Reading a nanobody interface on a Streptomyces MORN repeat variant

The starting design is a 119-residue nanobody that sits across the strands and loops of its target, a MORN repeat variant from Streptomyces.

Target sequence: MDQRIDIDDPNVTMDDGEHLYYQGIPFTGEAVEYQRGALVSLITYKEGVEDGPVREWYTDGTLRSDGVMRDGFPAGEFQRWHPNGRLAARTIMSDNGLRQLAQFEWDEQGSLTKEWHAERD

Starting nanobody: EVQLVESGGGLVQPGGSLTLSCAASGFKFSVSGMAWYRQAPGKKRELVAGITHRGMAKYMDSVKGRFTISRDNAKNSVYLQMNSLRAEDTAVYYCAAGDELLLAGADYWGQGTLVTVSS

Predicted complex (target, then binder):
């Protein structure tokens, strides 16, 4: 990680929504978002494309979501948490990130409320 | 109750254009990721395009340069402008909503609208 920038920095731009630039150069590093001074989002970029760890937080600093992007798309498993810190969801993605393979959801008391699996090939 | 209602599908010739619309209600649209998926006959449902609450878009490779996703948070609506349509774009198109980090990890799905590209 060489650099961290604020997504609201006026030197941050995008080309048709596909690549992120900082000062006209495809960005490599971490792009962060703040809300009222609290860190709420971190997205890792390589040469303007989401690649690497991504995270979100509630404004009190509690982890909200965690996963990995590869070449601009979600890779593997994403997890989300309730504001109380309990697991809220797991989403399993296909290797290319275009298909959802499974999703699990829990309520704030830890009870499973949704389990879905994609049809097998 | 969450509702996603697609419209704008139809029959179009190759090379033609269509605009799909999706009206959303029953959740906080302005902070949700939105997406279009499609399912062609005999195929699995797959992501076509996704858009974050900030308006950052992603597209599957086969539609880049031809399709544009957009959103209007004031109208709780998401759109898919489809240009230069090809026979292989024939599918039922679904509006989806969910965690914008996933773009494809949709929590909610619409009923679908059929797009047929045929000479």
């Amino acid at each position: 990680m060489d650099q961290r920038i604020d997504i609201d920095d006026p030197n941050v731009t995008m080309d048709d929504g596909e690549h992120l630039y900082y000062q006209g150069i495809p960005f490599t590093g971490e792009a962060v978002e703040y809300q009222r001074g609290a860190l709420v989002s971190l997205i890792t970029y390589k040469e303007g494309v989401e690649d690497g760890p991504v995270r979100e937080w509630y404004t009190d600093g509690t982890l909200r979501s965690d996963g990995v992007m590869r070449d601009g798309f979600p890779a593997g498993e994403f997890q989300r948490w309730h504001p109380n810190g309990r697991l809220a969801a797991r989403t399993i993605m296909s290797d290319n990130g275009l298909r959802q393979l499974a999703q699990f959801e829990w309520d704030e008391q830890g009870s499973l409320t949704k389990e879905w699996h994609a049809e097998r090939d | 109750e969450v509702q996603l209602v697609e419209s704008g599908g139809g029959l179009v010739q190759p090379g033609g254009s269509l605009t799909l619309s999706c009206a959303a209600s029953g959740f906080k649209f302005s902070v949700s990721g939105m997406a279009w998926y499609r399912q062609a006959p005999g195929k699995k449902r797959e992501l076509v395009a996704g858009i974050t609450h900030r308006g950052m878009a992603k597209y599957m490779d086969s539609v880049k340069g031809r399709f544009t996703i957009s959103r209007d948070n004031a109208k709780n609506s998401v759109y898919l402008q489809m240009n230069s349509l090809r026979a292989e774009d024939t599918a039922v198109y679904y509006c989806a909503a969910g965690d914008e980090l996933l773009l494809a990890g949709a929590d909610y799905w619409g009923q679908g609208t059929l797009v047929t590209v045929s000479s």

Numbering is sequential along each chain and follows no antibody scheme. In the binder's CDR2 loop, R54 forms salt bridges with target D8 and E33, and K58 pairs with target E50. In CDR3, D99 and D107 both pair with target R80, while L101, L102 and A104 supply nonpolar contacts. The framework joins in, with L47 and M60 against target L98 and K44 paired with target D121.

All structures and binding effects here are computed, and none of these nanobodies has been made or assayed. Each mutant is built on the current lead, the best design so far, and compared with it.

1. Problem: What happens when CDR3 changes from L to H at position 102? Solution: The swap is predicted to be advantageous, and this mutant becomes the current lead. The leucine rests on target F78, whereas the histidine lies against target I43, E50 and M69, hydrogen bonding to E50 and, through its backbone, to target E56. Binder H53 also gains a hydrogen bond to target E33. A ring that can donate a hydrogen bond probably suits this partly acidic, partly greasy patch.

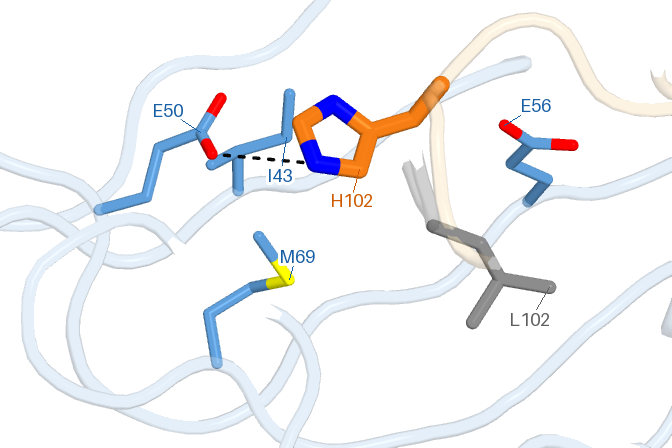
L to H at position 102 near target I43, E50, E56 and M69 (blue), with the old side chain (gray) laid onto the pose of the new one (orange). Dashes in these pictures mark polar contacts in a single prediction; the text follows the consensus of the predictions, so the two can differ.

2. Problem: How does R to F at position 54 fare together with G to P at position 105? Solution: The pair is predicted to be severely damaging. The mutant cannot be placed reliably on the target, so its contacts are unknown. Phenylalanine cannot replace arginine's salt bridges to target D8 and E33, and proline restricts the CDR3 backbone, so either swap could be responsible.

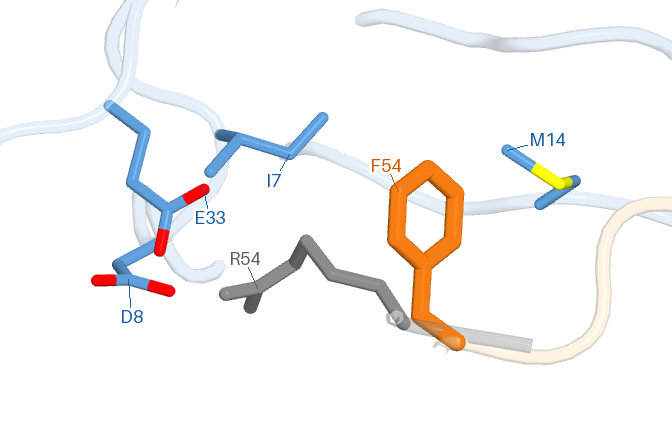
R to F at position 54, shown with target I7, D8, M14 and E33.

3. Problem: What follows from H to N at position 53 plus H to R at position 102? Solution: Together they are predicted to be very damaging, and no dependable binding arrangement emerges. In the current lead, these histidines hydrogen bond to target E33 and E50, respectively. The replacements can also donate hydrogen bonds, so a change in reach or shape may be at fault, at either position.

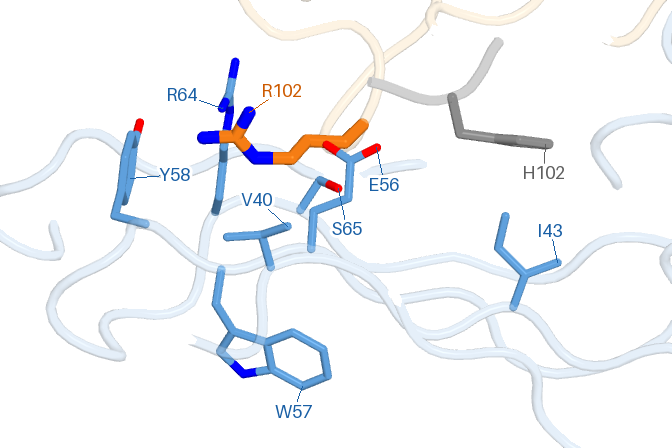
H to R at position 102, laid onto the earlier pose near target V40, I43, E56 and R64.

4. Problem: Does one extra methylene matter in D to E at position 107? Solution: It does, as the swap is predicted to be damaging. Glutamate keeps the salt bridge with target R80 but loses the hydrogen bond to target Q103, and backbone hydrogen bonds from binder D99 and H102 disappear too. The shorter acid seems to seat CDR3 better, despite lying near the like charge of target E105.

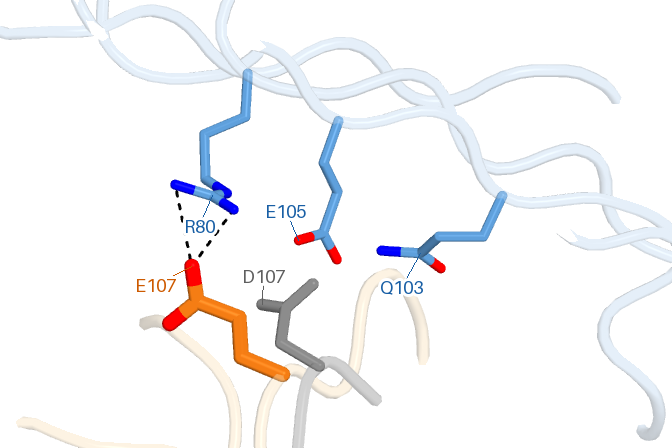
D to E at position 107, shown with target R80, Q103 and E105.

5. Problem: What comes of combining K to R at position 58 with H to R at position 102? Solution: This mutant is predicted to be highly damaging, and its placement is uncertain. In the current lead, K58 pairs with target E50 and touches target G72 and F73, while H102 also bonds to that glutamate. Two arginines might crowd the spot. The swap shared with mutant 3 casts suspicion on binder R102, although neither mutant isolates it.

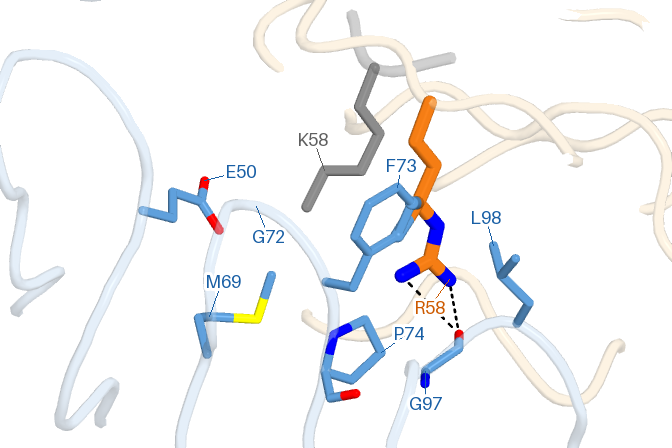
K to R at position 58, shown with target E50, M69, G72 and F73.

6. Problem: How does the binder respond to D to I at position 99? Solution: Isoleucine is predicted to be damaging. The backbone hydrogen bond to target R64 survives, but both the packing and the salt bridge with target R80 go, and binder H53 and H102 each lose a hydrogen bond. A branched, nonpolar side chain is probably a poor neighbour for these two target arginines.

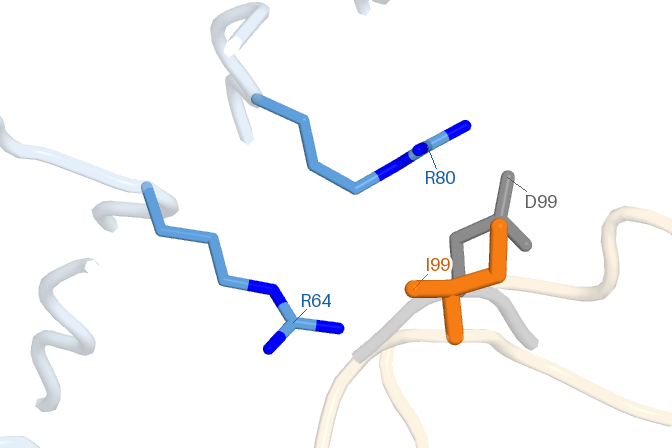
D to I at position 99, beside target R64 and R80.

7. Problem: What is the effect of V to D at position 31 along with G to V at position 105? Solution: The combination is predicted to be advantageous, and both swaps enter the current lead. Where glycine only grazes the surface, V105 settles against target F78, T91 and M93. In CDR1, position 31 goes from no lasting contact to brushing target Q35. Filling a largely nonpolar patch plausibly outweighs the salt bridges lost by binder K44 and K58, though this mutant cannot apportion the credit.

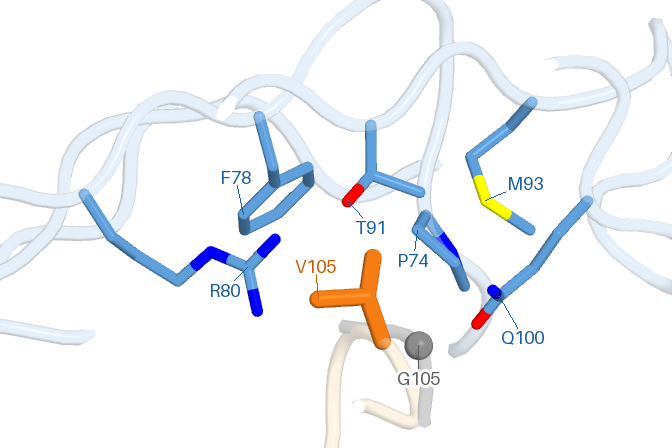
G to V at position 105, shown with target F78, T91, M93 and Q100.

8. Problem: What about Y to L at position 59 with A to S at position 106? Solution: The result is predicted to be strongly damaging. Tyrosine leans on target E18, which leucine hardly reaches, and neighbouring binder K58 loses its hydrogen bond to the backbone of target G72. Serine retains alanine's backbone bond to target Q100. A loosened CDR2 is one reading, but the serine may contribute too.

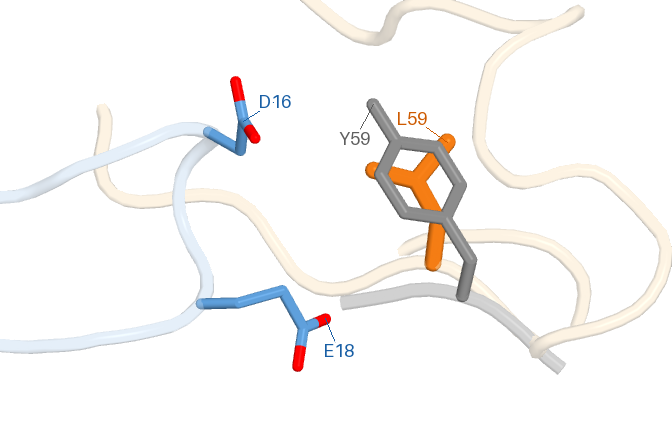
Y to L at position 59, beside target D16 and E18.

9. Problem: How does V to Q at position 105 compare with the current lead? Solution: Glutamine is predicted to be very damaging. It still meets target F78 and T91 but gives up target M93, and binder H53, M56 and K58 each lose a contact. This patch appears to prefer a compact hydrophobic group to a longer, polar amide.

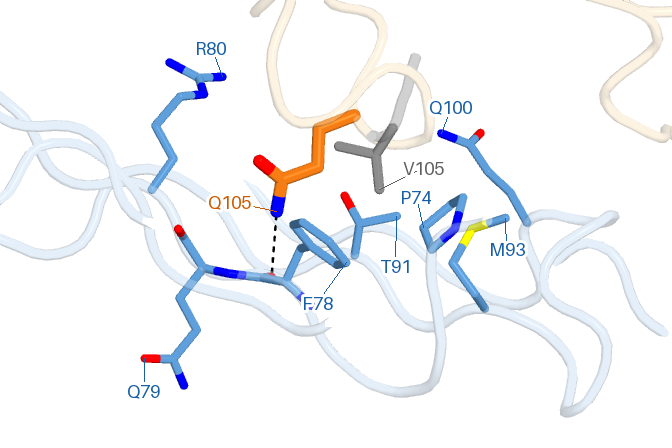
V to Q at position 105, shown with target P74, F78, T91 and M93.

10. Problem: What does R to Y at position 54 do by itself? Solution: It is predicted to be severely damaging. Arginine lies along target I7 and bridges target D8 and E33, while tyrosine trades all of that for contact with target M14. Binder K58 regains its salt bridge to target E50, without making up the difference. The lost positive charge at position 54 is a likely cause.

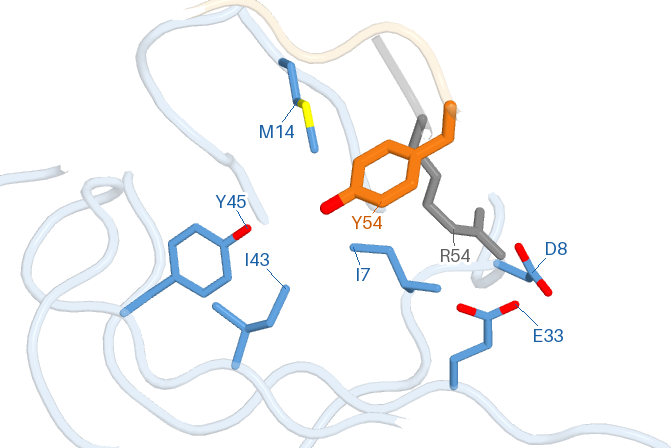
R to Y at position 54, shown with target I7, D8, M14 and E33.

11. Problem: What results from A to K at position 106? Solution: Lysine is predicted to be highly damaging, leaving no trustworthy model of the complex. Alanine bonds to target Q100 through its backbone, which requires a close approach. A long, charged side chain may obstruct that approach, but there are no new contacts to confirm it.

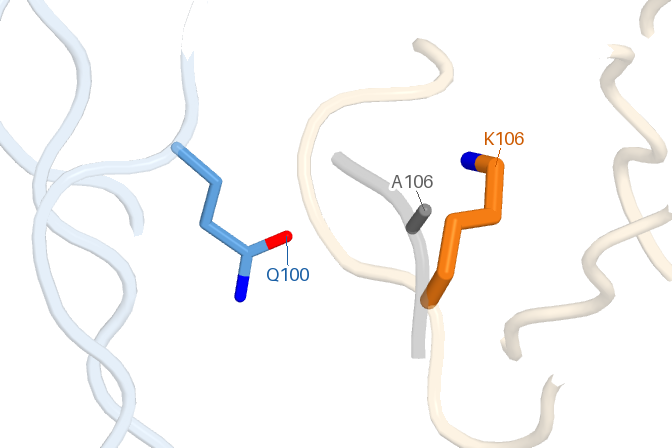
A to K at position 106, beside target Q100.

12. Problem: How does L to W at position 103 play out? Solution: Tryptophan is predicted to be advantageous and is carried forward in the current lead. The leucine has no consistent partner, whereas the broad indole ring reaches target M69, F73 and P74. Binder K58 also gains a salt bridge with target E18, although H53 and M56 in CDR2 shed some contacts. Covering this hydrophobic surface probably explains the gain.

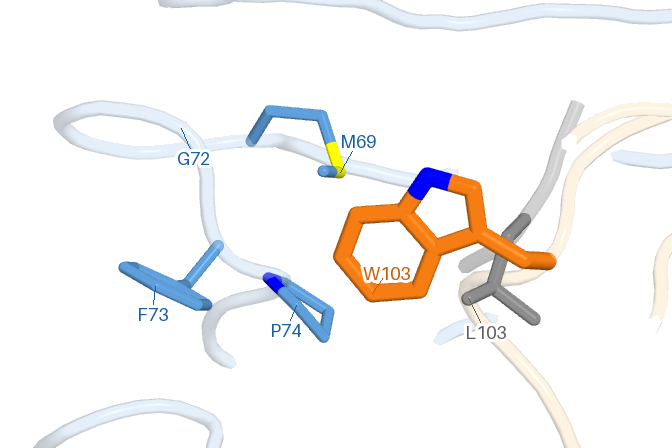
L to W at position 103, shown with target M69, G72, F73 and P74.

13. Problem: What happens with R to G at position 54 and L to N at position 101? Solution: The double swap is predicted to be severely damaging, with no reliable docked structure. Glycine removes the side chain that pairs with target D8 and E33, and asparagine replaces a leucine resting on target E56. Mutant 10 suggests that losing the arginine could suffice, so the asparagine's effect stays unknown.

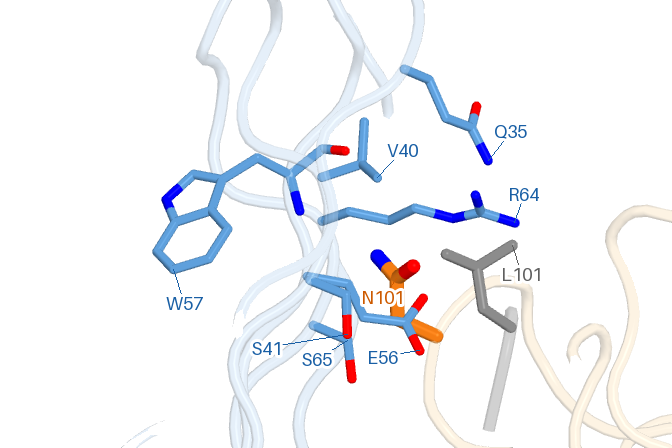
L to N at position 101, laid onto the earlier pose near target V40, E56, R64 and S65.

14. Problem: Does D to S at position 31 make a difference? Solution: The swap is predicted to be tolerated, with essentially no change, and the current lead keeps D31. Aspartate only skims target Q35, and serine finds no stable partner. This indifference suggests that V105 supplies most of the benefit in mutant 7.

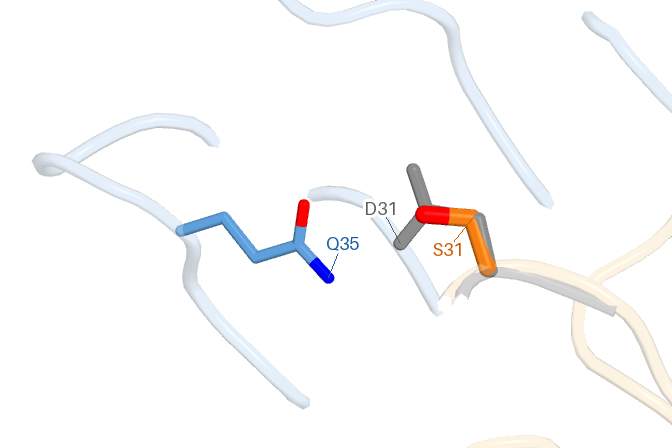
D to S at position 31, beside target Q35.

15. Problem: How does D to E at position 99 fare alongside E to G at position 100? Solution: The pair is predicted to be tolerated, about level with the current lead, which stays. Binder E99 keeps the backbone bond to target R64 and touches target R80 without a salt bridge. Glycine gives up a hydrogen bond to target S65 but also removes a negative charge near target E56, and those effects may cancel.

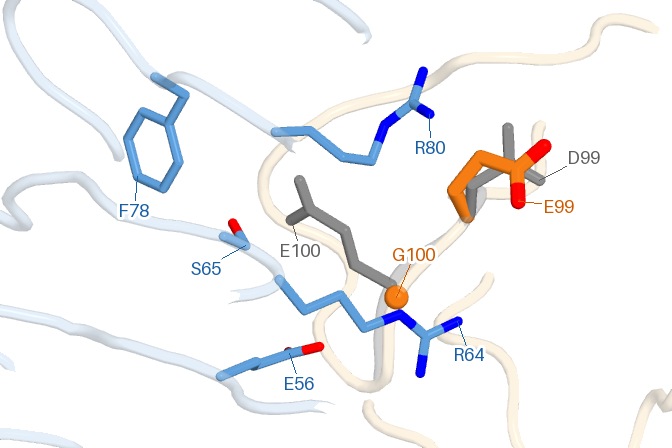
D to E at position 99 and E to G at position 100, shown with target E56, R64, S65 and R80.

16. Problem: What is the outcome of R to T at position 54? Solution: Threonine is predicted to be strongly damaging. It scarcely reaches target E33, and both salt bridges and the contact with target I7 vanish. CDR3 contacts at binder E100, H102 and A106 also slip. Polarity alone appears to be no substitute for arginine's length and charge.

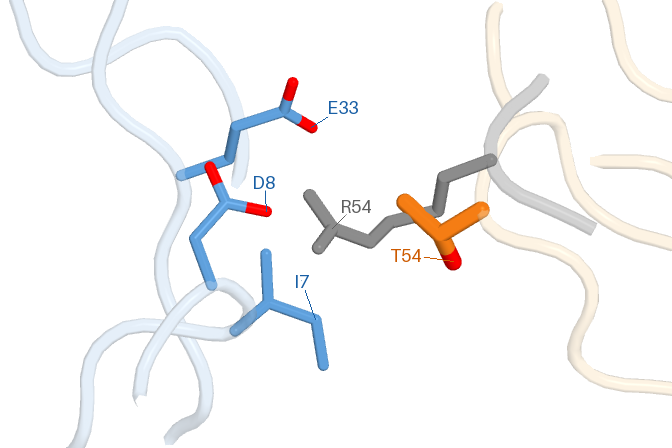
R to T at position 54, shown with target I7, D8 and E33.

17. Problem: What does D to E at position 99 do alone? Solution: It is predicted to be tolerated, making no clear difference, so the current lead is unchanged. Glutamate again holds target R64 and R80 without the salt bridge, while binder E100 loses its bond to target S65. Set against isoleucine in mutant 6, this suggests that an acidic side chain touching target R80 matters more than an exact ion pair.

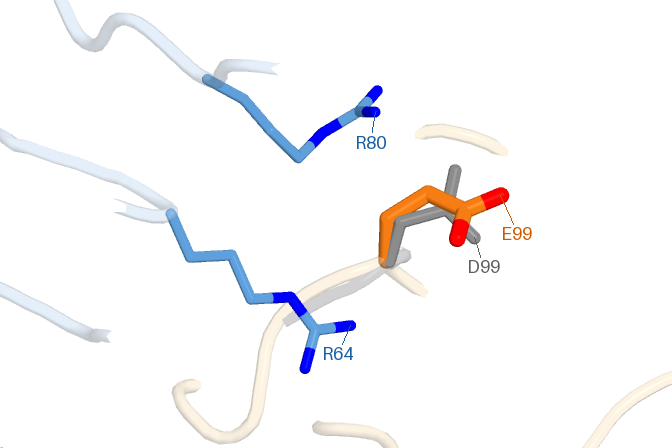
D to E at position 99, beside target R64 and R80.

18. Problem: What follows from A to H at position 106? Solution: Histidine is predicted to be damaging. In the current lead, alanine's backbone bonds to target Q100 and Q103, and histidine keeps only the first. A new salt bridge from binder D99 to target R64 does not compensate. As with lysine, extra bulk may disturb the backbone's fit.

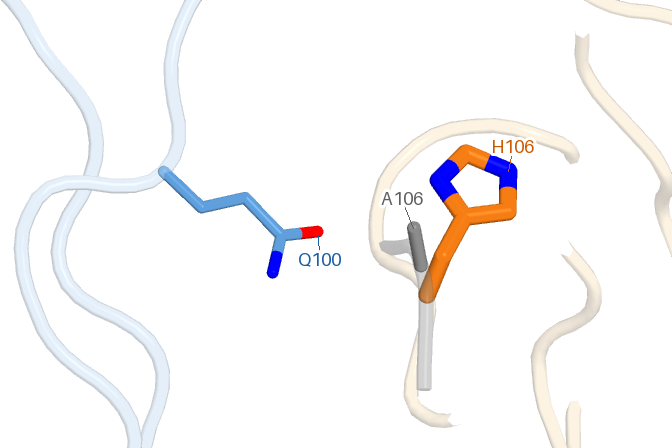
A to H at position 106, beside target Q100.

The best design overall is mutant 12, which has a confidently modelled interface and is predicted to be far better than the start. It carries V to D at position 31, L to H at position 102, L to W at position 103 and G to V at position 105.

Final nanobody: EVQLVESGGGLVQPGGSLTLSCAASGFKFSDSGMAWYRQAPGKKRELVAGITHRGMAKYMDSVKGRFTISRDNAKNSVYLQMNSLRAEDTAVYYCAAGDELHWAVADYWGQGTLVTVSS

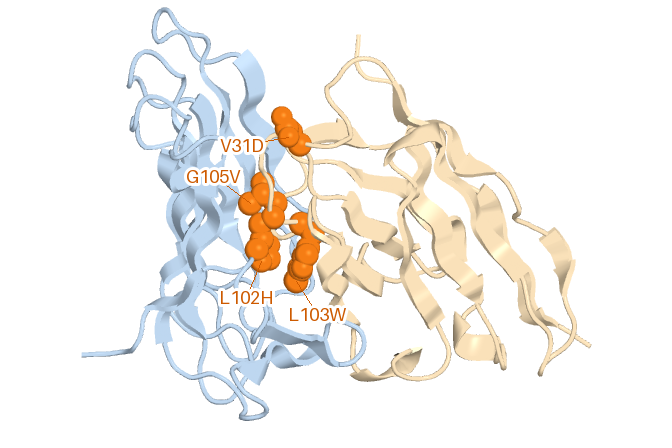
The whole final complex, with the target pale blue, the binder pale orange and the side chains that differ from the start as orange spheres.

Against this target, the predictions favor a charged CDR2 anchor and a closely fitted CDR3. The anchor is binder R54, long and positive enough to pair with target D8 and E33, while K58 and Y59 engage target E18 and framework L47 holds target L98. In CDR3, they favor histidine at 102 to bond with target E50, a large aromatic at 103 over target M69, F73 and P74, and a compact hydrophobic residue at 105 against target F78, T91 and M93. Around target R80 they favor acids: either aspartate or glutamate at binder position 99, but aspartate at 107.

Binder positions 31 and 100 appear more forgiving, while 106 does best as a small alanine. The predictions disfavor an uncharged residue at 54, a hydrophobic one at 99, a long polar one at 105 and bulk at 106. Arginine at 102 and leucine at 59 also warrant caution, although each appears only alongside another swap.